# Nanobody mutations against the bacterial regulatory protein ArsR

Target, ArsR: MATDPLSLTFAALADPTRRAILARLADGPATVKELSAPFAMTGPAVSKHLKVLERAGLICRGRDAQWRPCTLDAAPLRQVAEWAEPYRRFWMR

Starting nanobody, numbered sequentially along the chain: QVQLQESGGGLVQAGGSLKLSCTASGLTFSLYKMGWFRQIARKKREFVASITYDGIFTNYLDSVKGRFIISRDDAKNTLYLQMNSLKPEDTAVYYCAASSTVGGPSDPNKYSYWGQGTQVTVSS

Computed backbone of the complex, before any changes:
Amino acid sequence: MATDPLSLTFAALADPTRRAILARLADGPATVKELSAPFAMTGPAVSKHLKVLERAGLICRGRDAQWRPCTLDAAPLRQVAEWAEPYRRFWMR
Amino acid sequence: QVQLQESGGGLVQAGGSLKLSCTASGLTFSLYKMGWFRQIARKKREFVASITYDGIFTNYLDSVKGRFIISRDDAKNTLYLQMNSLKPEDTAVYYCAASSTVGGPSDPNKYSYWGQGTQVTVSS
């Protein structure tokens, strides 16, 4: 079980579907229907991925119960970037 | 050095088809959002299509939806644009573009690398 924010973020990012969802949300809000369209999976299956992203703080859901669009929250990604930054010297030439 | 090279342009009759290719080198292709833009002389470049780094989500200019298909083959470092049902209005120089940033798929300022362009001419 993930116990700290950074581990939750890495676990959420370790899945290609979740990374694809984040890339789409970088272009703006989207409903579950819109996010499901390119996948060969159902809306409930996509909603399972969204719960993992939400737990990691990577997305927010709207309060409109009928139109609950997902939006990107990039704060955990900033933490990943800051975590990785000290290692940049090993590939900078 | 990053290089993008388009190919597949040419002259085609209205209603015909062409498939453009763009081969990329000097970058980790699978991490890049890719796009196609087009330009008529002395006009601004117009967004045509984009595809996310993993190929899952696409975006299209409204006037080409249903006629053009963007795709990518990461094993070949190649971006494609299948252009069907071509119209004279599609005549332009077509450019391949790449960005390591997310967001703004239709904004040319979000793309850091550009090819030299390939001419597509659609005769009536």

All structures and effects on binding described here are computed, and none has been measured.

## Round 1: T52I and D54W

Together, T52I and D54W give a predicted loss. In the starting binder's CDR2, Thr52 grazes target Ala23 and Asp54 rests against target Ala20. The variant cannot be placed reliably on ArsR. Tryptophan may be too bulky so close to the helix, though either mutation could be responsible.

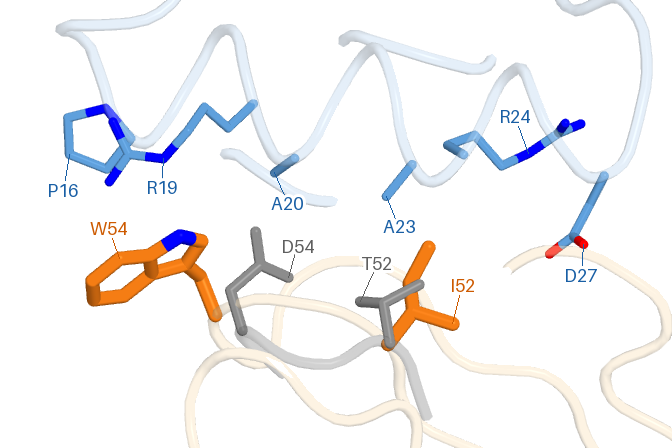
T52I and D54W, with old side chains in gray, new ones in orange and target residues, including Ala20 and Ala23, in blue. In every panel, a dashed line is a polar contact in that particular model; the discussion ignores those that don't recur across predictions.

## Round 2: D54H and P105N

With D54H and P105N, the nanobody ranks far below the starting design. Binder Asp54 and CDR3 Pro105 originally meet target Ala20 and Asp27, respectively, but their replacements have no dependable modelled contacts. Removing a negative charge near target arginines could hurt, as could loosening the loop.

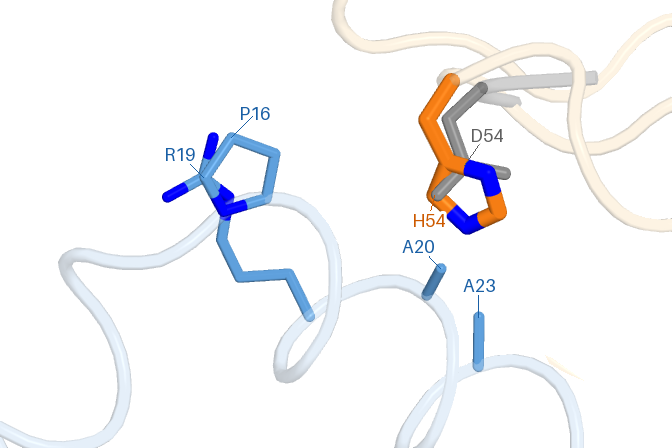
D54H beside target Pro16, Arg19, Ala20 and Ala23.

## Round 3: I56S and F57Y

The I56S and F57Y variant is predicted to bind much more weakly. Binder Ile56 and Phe57 share a nonpolar patch of target Ala20, Pro38 and Phe39, and Phe57 also reaches Arg24 and Leu35. Both mutations introduce hydroxyls, which are costly to bury without a partner, perhaps explaining why no convincing complex emerges.

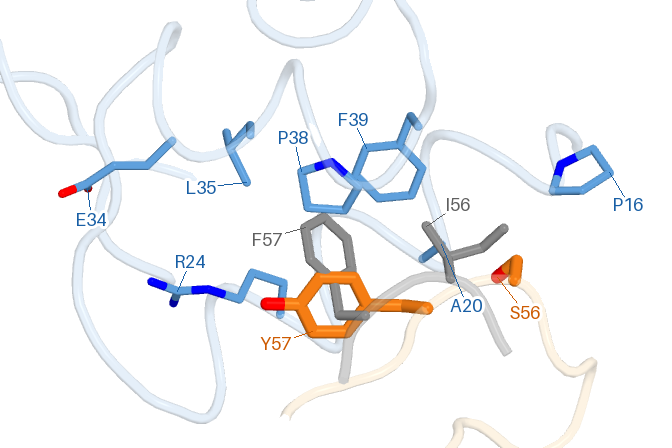
I56S and F57Y with target Ala20, Arg24, Leu35, Pro38 and Phe39.

## Round 4: D54I and F57K

A large predicted loss follows D54I and F57K. The variant's placement is uncertain, but lysine puts a flexible, charged chain where the binder's ring covered target Leu35, Pro38 and Phe39. That is a likely mismatch, whatever isoleucine contributes beside target Ala20.

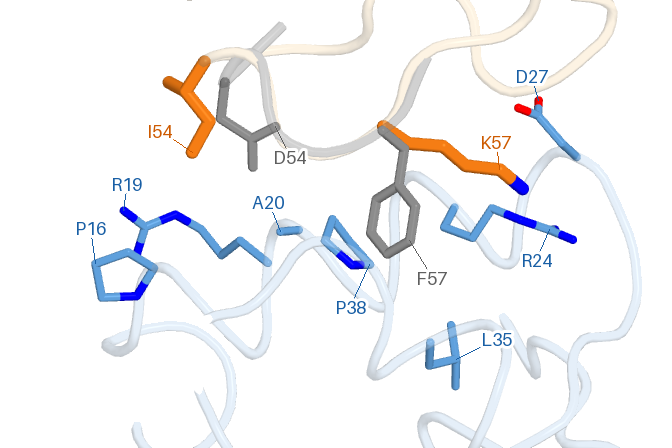
D54I and F57K laid onto the earlier design's pose, near target Ala20, Arg24, Leu35 and Pro38.

## Round 5: V102F and S112D

V102F and S112D bring a predicted gain. In CDR3, Val102 touches only target Ala26, whereas Phe102 spans Ala23 and Ala26. Small alanines plausibly leave room for a ring to lie against the helix. Binder position 112 makes no lasting target contact as either residue, so phenylalanine is the likelier contributor, although it is not tested alone. Both mutations carry forward.

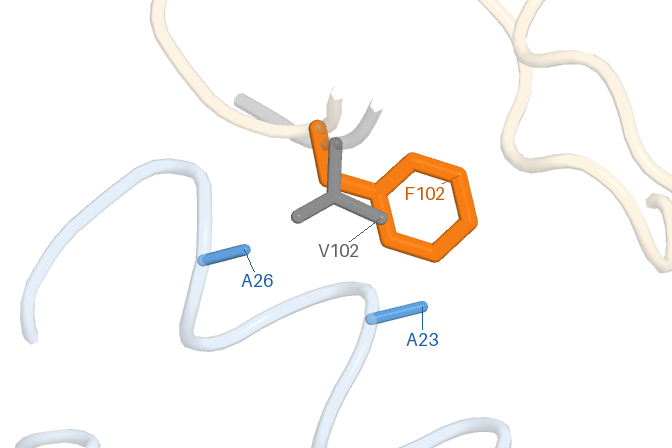
V102F beside target Ala23 and Ala26.

## Round 6: F57Y and P105Y

Adding F57Y and P105Y ranks far lower than the best design so far. They alter the binder's contacts with the nonpolar patch and with target Asp27 at once, leaving no trustworthy arrangement. Tyr57 now features in two large losses, which casts suspicion on its hydroxyl and leaves the effect of Tyr105 open.

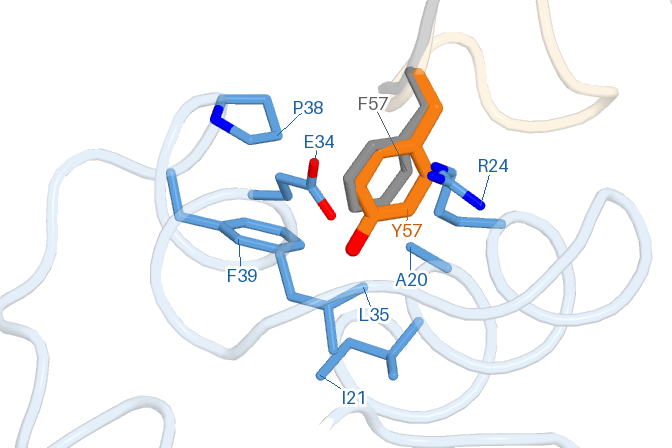
F57Y superimposed on the earlier pose, among target Ala20, Arg24, Leu35 and Phe39.

## Round 7: K33R and Y53I

K33R with Y53I is predicted to bind more weakly. Binder Lys33, in CDR1, forms a salt bridge with target Asp27, which arginine only brushes despite keeping the charge. Likewise, binder Tyr53 lies against target Ala23, which the smaller isoleucine scarcely reaches. Either diminished contact could account for the loss.

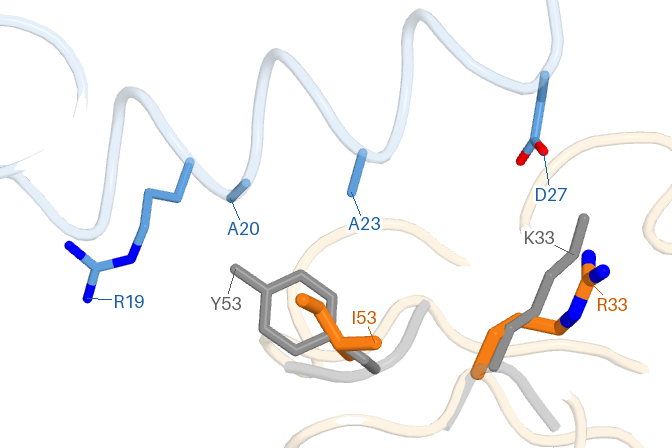
K33R and Y53I with target Arg19, Ala20, Ala23 and Asp27.

## Round 8: K33R, G103K and G104T

Combining K33R, G103K and G104T produces a large predicted loss. Beforehand, target Asp27 pairs with binder Lys33 and hydrogen-bonds to the Gly103 backbone, while Gly104 skims the surface. The new contacts are unresolved. Glycine permits backbone angles that other residues resist, so side chains here may distort the turn.

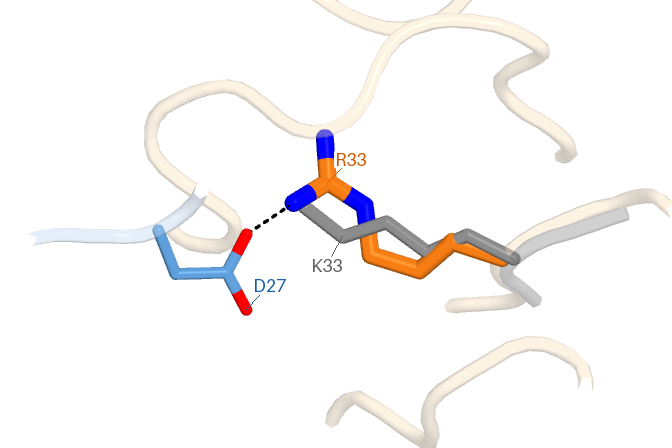
K33R beside target Asp27.

## Round 9: F57A and F102W

The design carrying F57A and F102W ranks far lower. No reliable complex is found, but alanine would leave most of the space filled by binder Phe57 empty. That could mask whatever the larger Trp102 does over target Ala23 and Ala26.

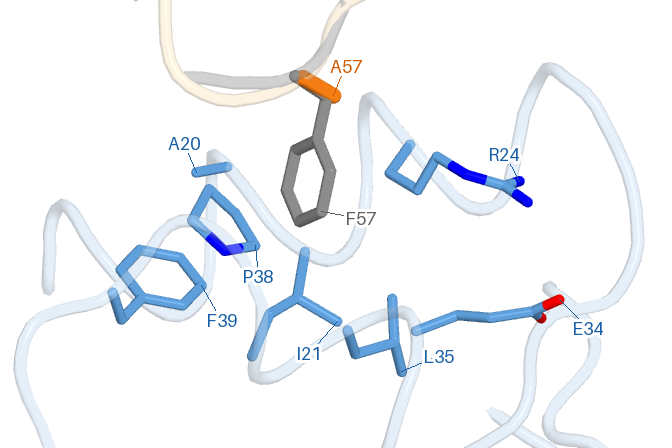
F57A overlaid on the earlier pose, facing target Ala20, Arg24, Leu35 and Phe39.

## Round 10: Y53T, I56D and F102Y

Much weaker binding is predicted for Y53T, I56D and F102Y. The mutations change both binder rings that touch target Ala23 and introduce a charge where Ile56 met target Pro38 and Phe39. Burying that carboxylate is a plausible penalty, but the modelled geometry is too uncertain to confirm it.

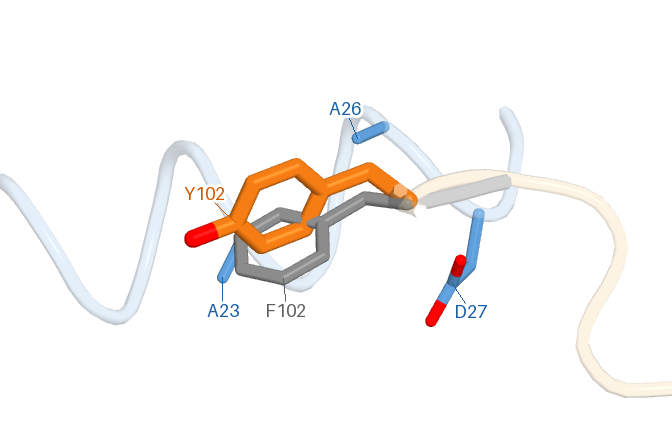
F102Y near target Ala23, Ala26 and Asp27.

## Round 11: F57M, F102L and G103V

F57M, F102L and G103V lead to a steep predicted loss. The binder gives up two contacting rings and the glycine whose backbone bonds to target Asp27, and its position becomes unclear. All three replacements are nonpolar, which suggests that shape or backbone freedom matters beyond hydrophobicity.

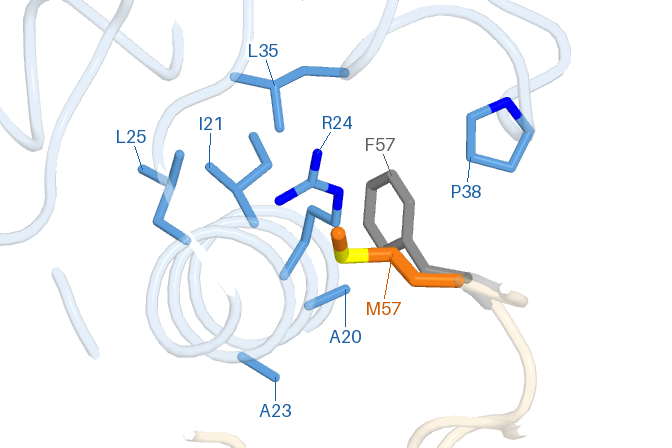
F57M placed on the earlier pose, with target Ala20, Arg24, Leu35 and Pro38.

## Round 12: K33P, D54R and G104N

After K33P, D54R and G104N, the nanobody ranks far lower. Proline cannot reproduce binder Lys33's salt bridge to target Asp27 and may disturb the fold, while Arg54 could be repelled by target Arg19. A CDR3 glycine also disappears. Without a credible complex, these explanations remain conjecture.

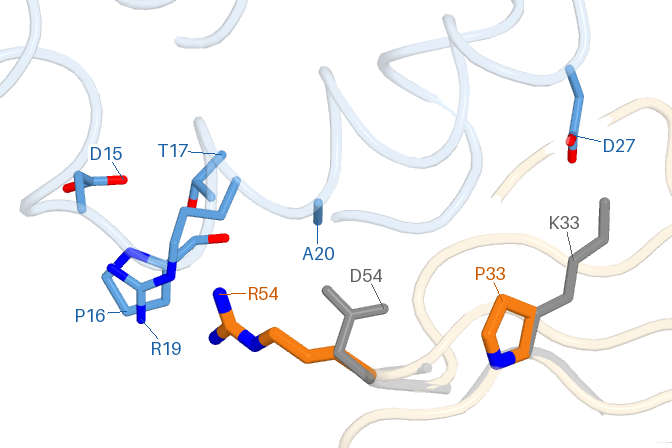
K33P and D54R laid over the earlier pose, near target Arg19, Ala20 and Asp27.

## Round 13: Y53V and I56L

For Y53V and I56L, the result is a large predicted loss. Valine probably falls short of target Ala23, which binder Tyr53 reaches, and leucine branches differently from the isoleucine that fits against target Ala20, Pro38 and Phe39. Neither new side chain can be located with confidence.

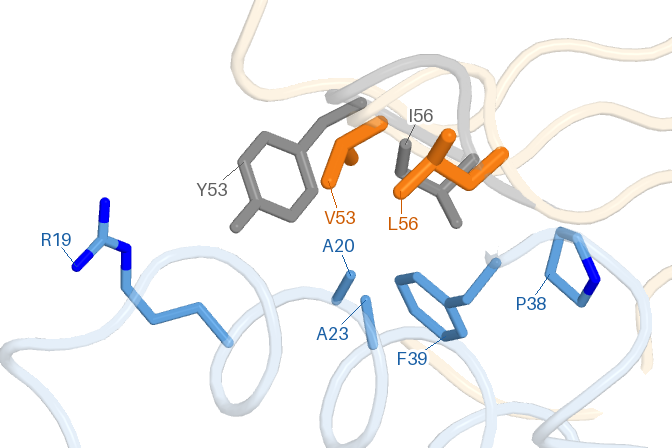
Y53V and I56L with target Ala20, Ala23, Pro38 and Phe39.

## Round 14: F57W and P105V

The F57W and P105V variant is predicted to bind more tightly. Binder Trp57 keeps the contacts with target Arg24, Leu35, Pro38 and Phe39, adds Glu34 and hydrogen-bonds to the Ala20 backbone. Binder Val105 still lies against target Asp27 and adds a backbone hydrogen bond to it, plausibly through the amide hydrogen that proline lacks.

Nearby binder contacts shift: Gly104 takes over from Gly103 in bonding to target Asp27, Lys33 loses its salt bridge, and Phe102 leaves target Ala26. Both mutations join the best design so far, with their separate contributions unknown.

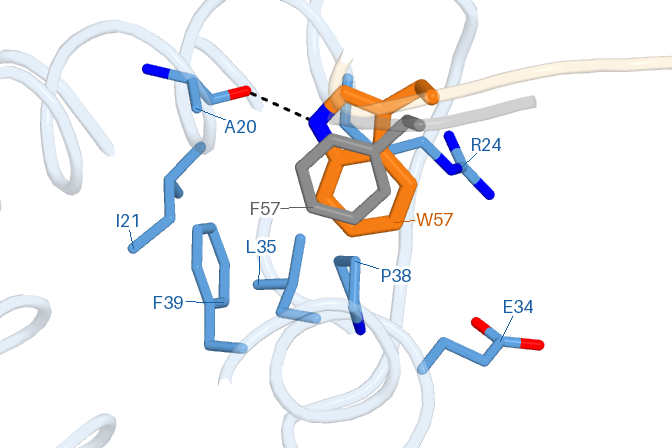
F57W among target Ala20, Arg24, Glu34, Leu35, Pro38 and Phe39.

## Round 15: W57Y and T101R

W57Y paired with T101R ranks far lower. Binder Thr101 has no persistent target contact to lose, whereas Trp57 covers the nonpolar patch and bonds to target Ala20. As with both earlier Tyr57 variants, no clear binding mode appears. This points toward the tyrosine without clearing Arg101.

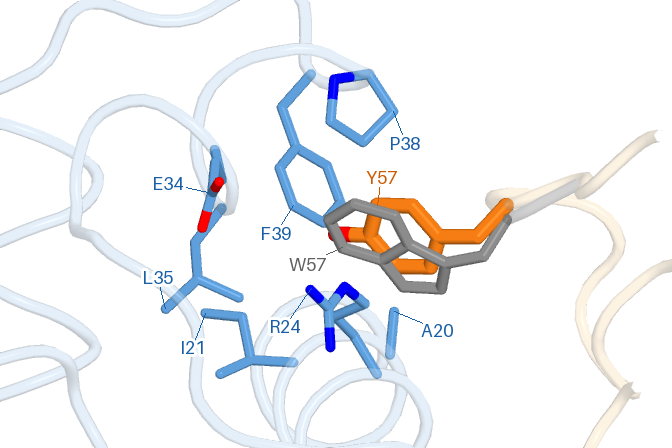
W57Y superimposed on the earlier pose, beside target Ala20, Arg24, Leu35 and Phe39.

## Round 16: W57F, S100D and V105Y

A predicted gain accompanies W57F, S100D and V105Y. Binder Phe57 resumes its original contacts. Tyr105 stays against target Asp27 and trades valine's hydrogen bond there for one to the backbone of target Ala23. Binder position 100 has no stable contact before or after, so contacts do not explain any part it plays.

All three mutations are kept. Tyrosine's longer reach may help at 105, and its acceptance here suggests that F57Y was the main liability in round 6.

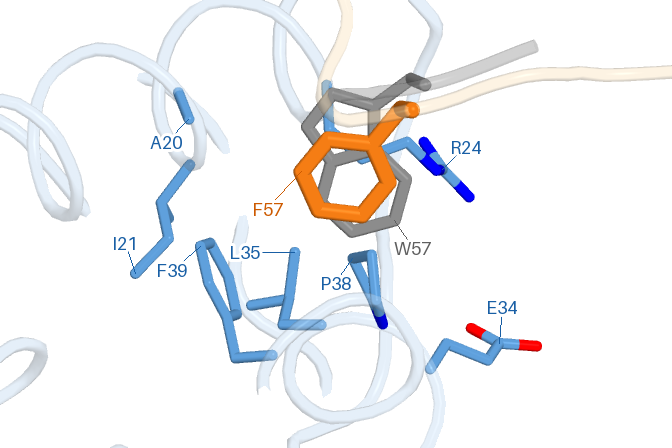
W57F with target Ala20, Arg24, Leu35, Pro38 and Phe39.

## Round 17: F57V and F102Y

With F57V and F102Y, binding is predicted to be much weaker. Valine is probably too short to replace binder Phe57 across the patch, while Tyr102 adds a hydroxyl to the ring on target Ala23. The complex is poorly defined, and the two effects cannot be separated.

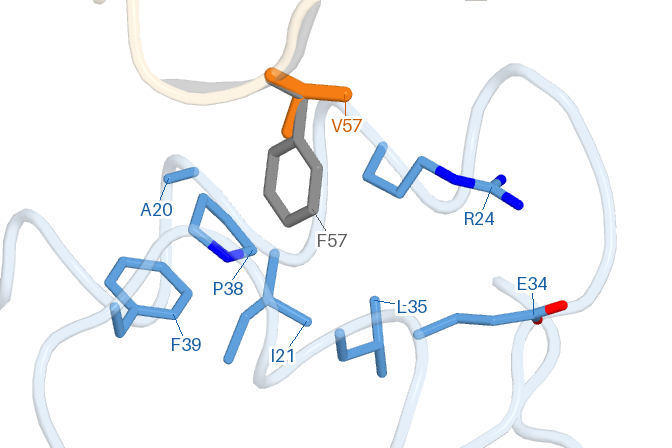
F57V overlaid on the earlier pose, facing target Ala20, Arg24, Leu35 and Phe39.

## Round 18: G103L and G104D

G103L and G104D incur a large predicted loss. In the best design so far, Gly103 lightly touches target Ala26 and Asp27, and the Gly104 backbone bonds to that aspartate. The variant has no dependable placement. Added side chains may strain the turn, and Asp104 may repel target Asp27.

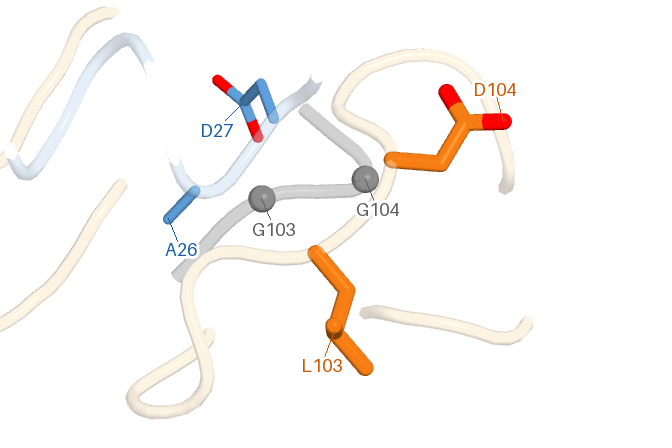
G103L and G104D beside target Ala26 and Asp27.

## The resulting design

The best design overall comes from round 16. It carries S100D, V102F, P105Y and S112D, ranks far higher than the start and has a confidently predicted interface.

Final sequence: QVQLQESGGGLVQAGGSLKLSCTASGLTFSLYKMGWFRQIARKKREFVASITYDGIFTNYLDSVKGRFIISRDDAKNTLYLQMNSLKPEDTAVYYCAASDTFGGYSDPNKYDYWGQGTQVTVSS

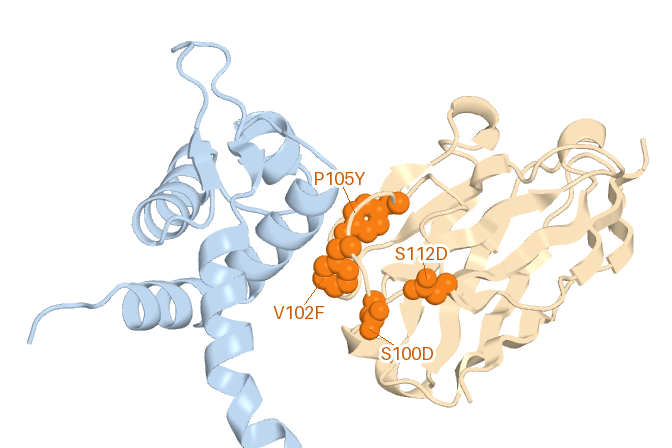
The final complex, with ArsR in pale blue, the nanobody in pale orange and side chains that differ from the start as orange spheres.

## What ArsR wants from a binder

The predictions favor nonpolar CDR2 side chains over target Ala20, Leu35, Pro38 and Phe39: isoleucine at binder position 56 and phenylalanine or tryptophan at 57. Binder Tyr53 and Asp54 are best retained against target Ala23 and Ala20, since every variant that replaces either ranks lower.

In CDR3, the favored arrangement puts Phe102 on target Ala23, keeps glycines at 103 and 104 so the backbone can bond to target Asp27, and uses Tyr105 to reach both target residues. Binder Asp100 and Asp112 accompany gains without a demonstrated role, and the Lys33 salt bridge appears dispensable when other contacts compensate.

The predictions argue against tyrosine, lysine or aliphatic residues at 57, polar residues at 56, smaller residues at 53 and side chains on the glycine pair. Because every round combines mutations, these preferences are inferences, best supported at position 57.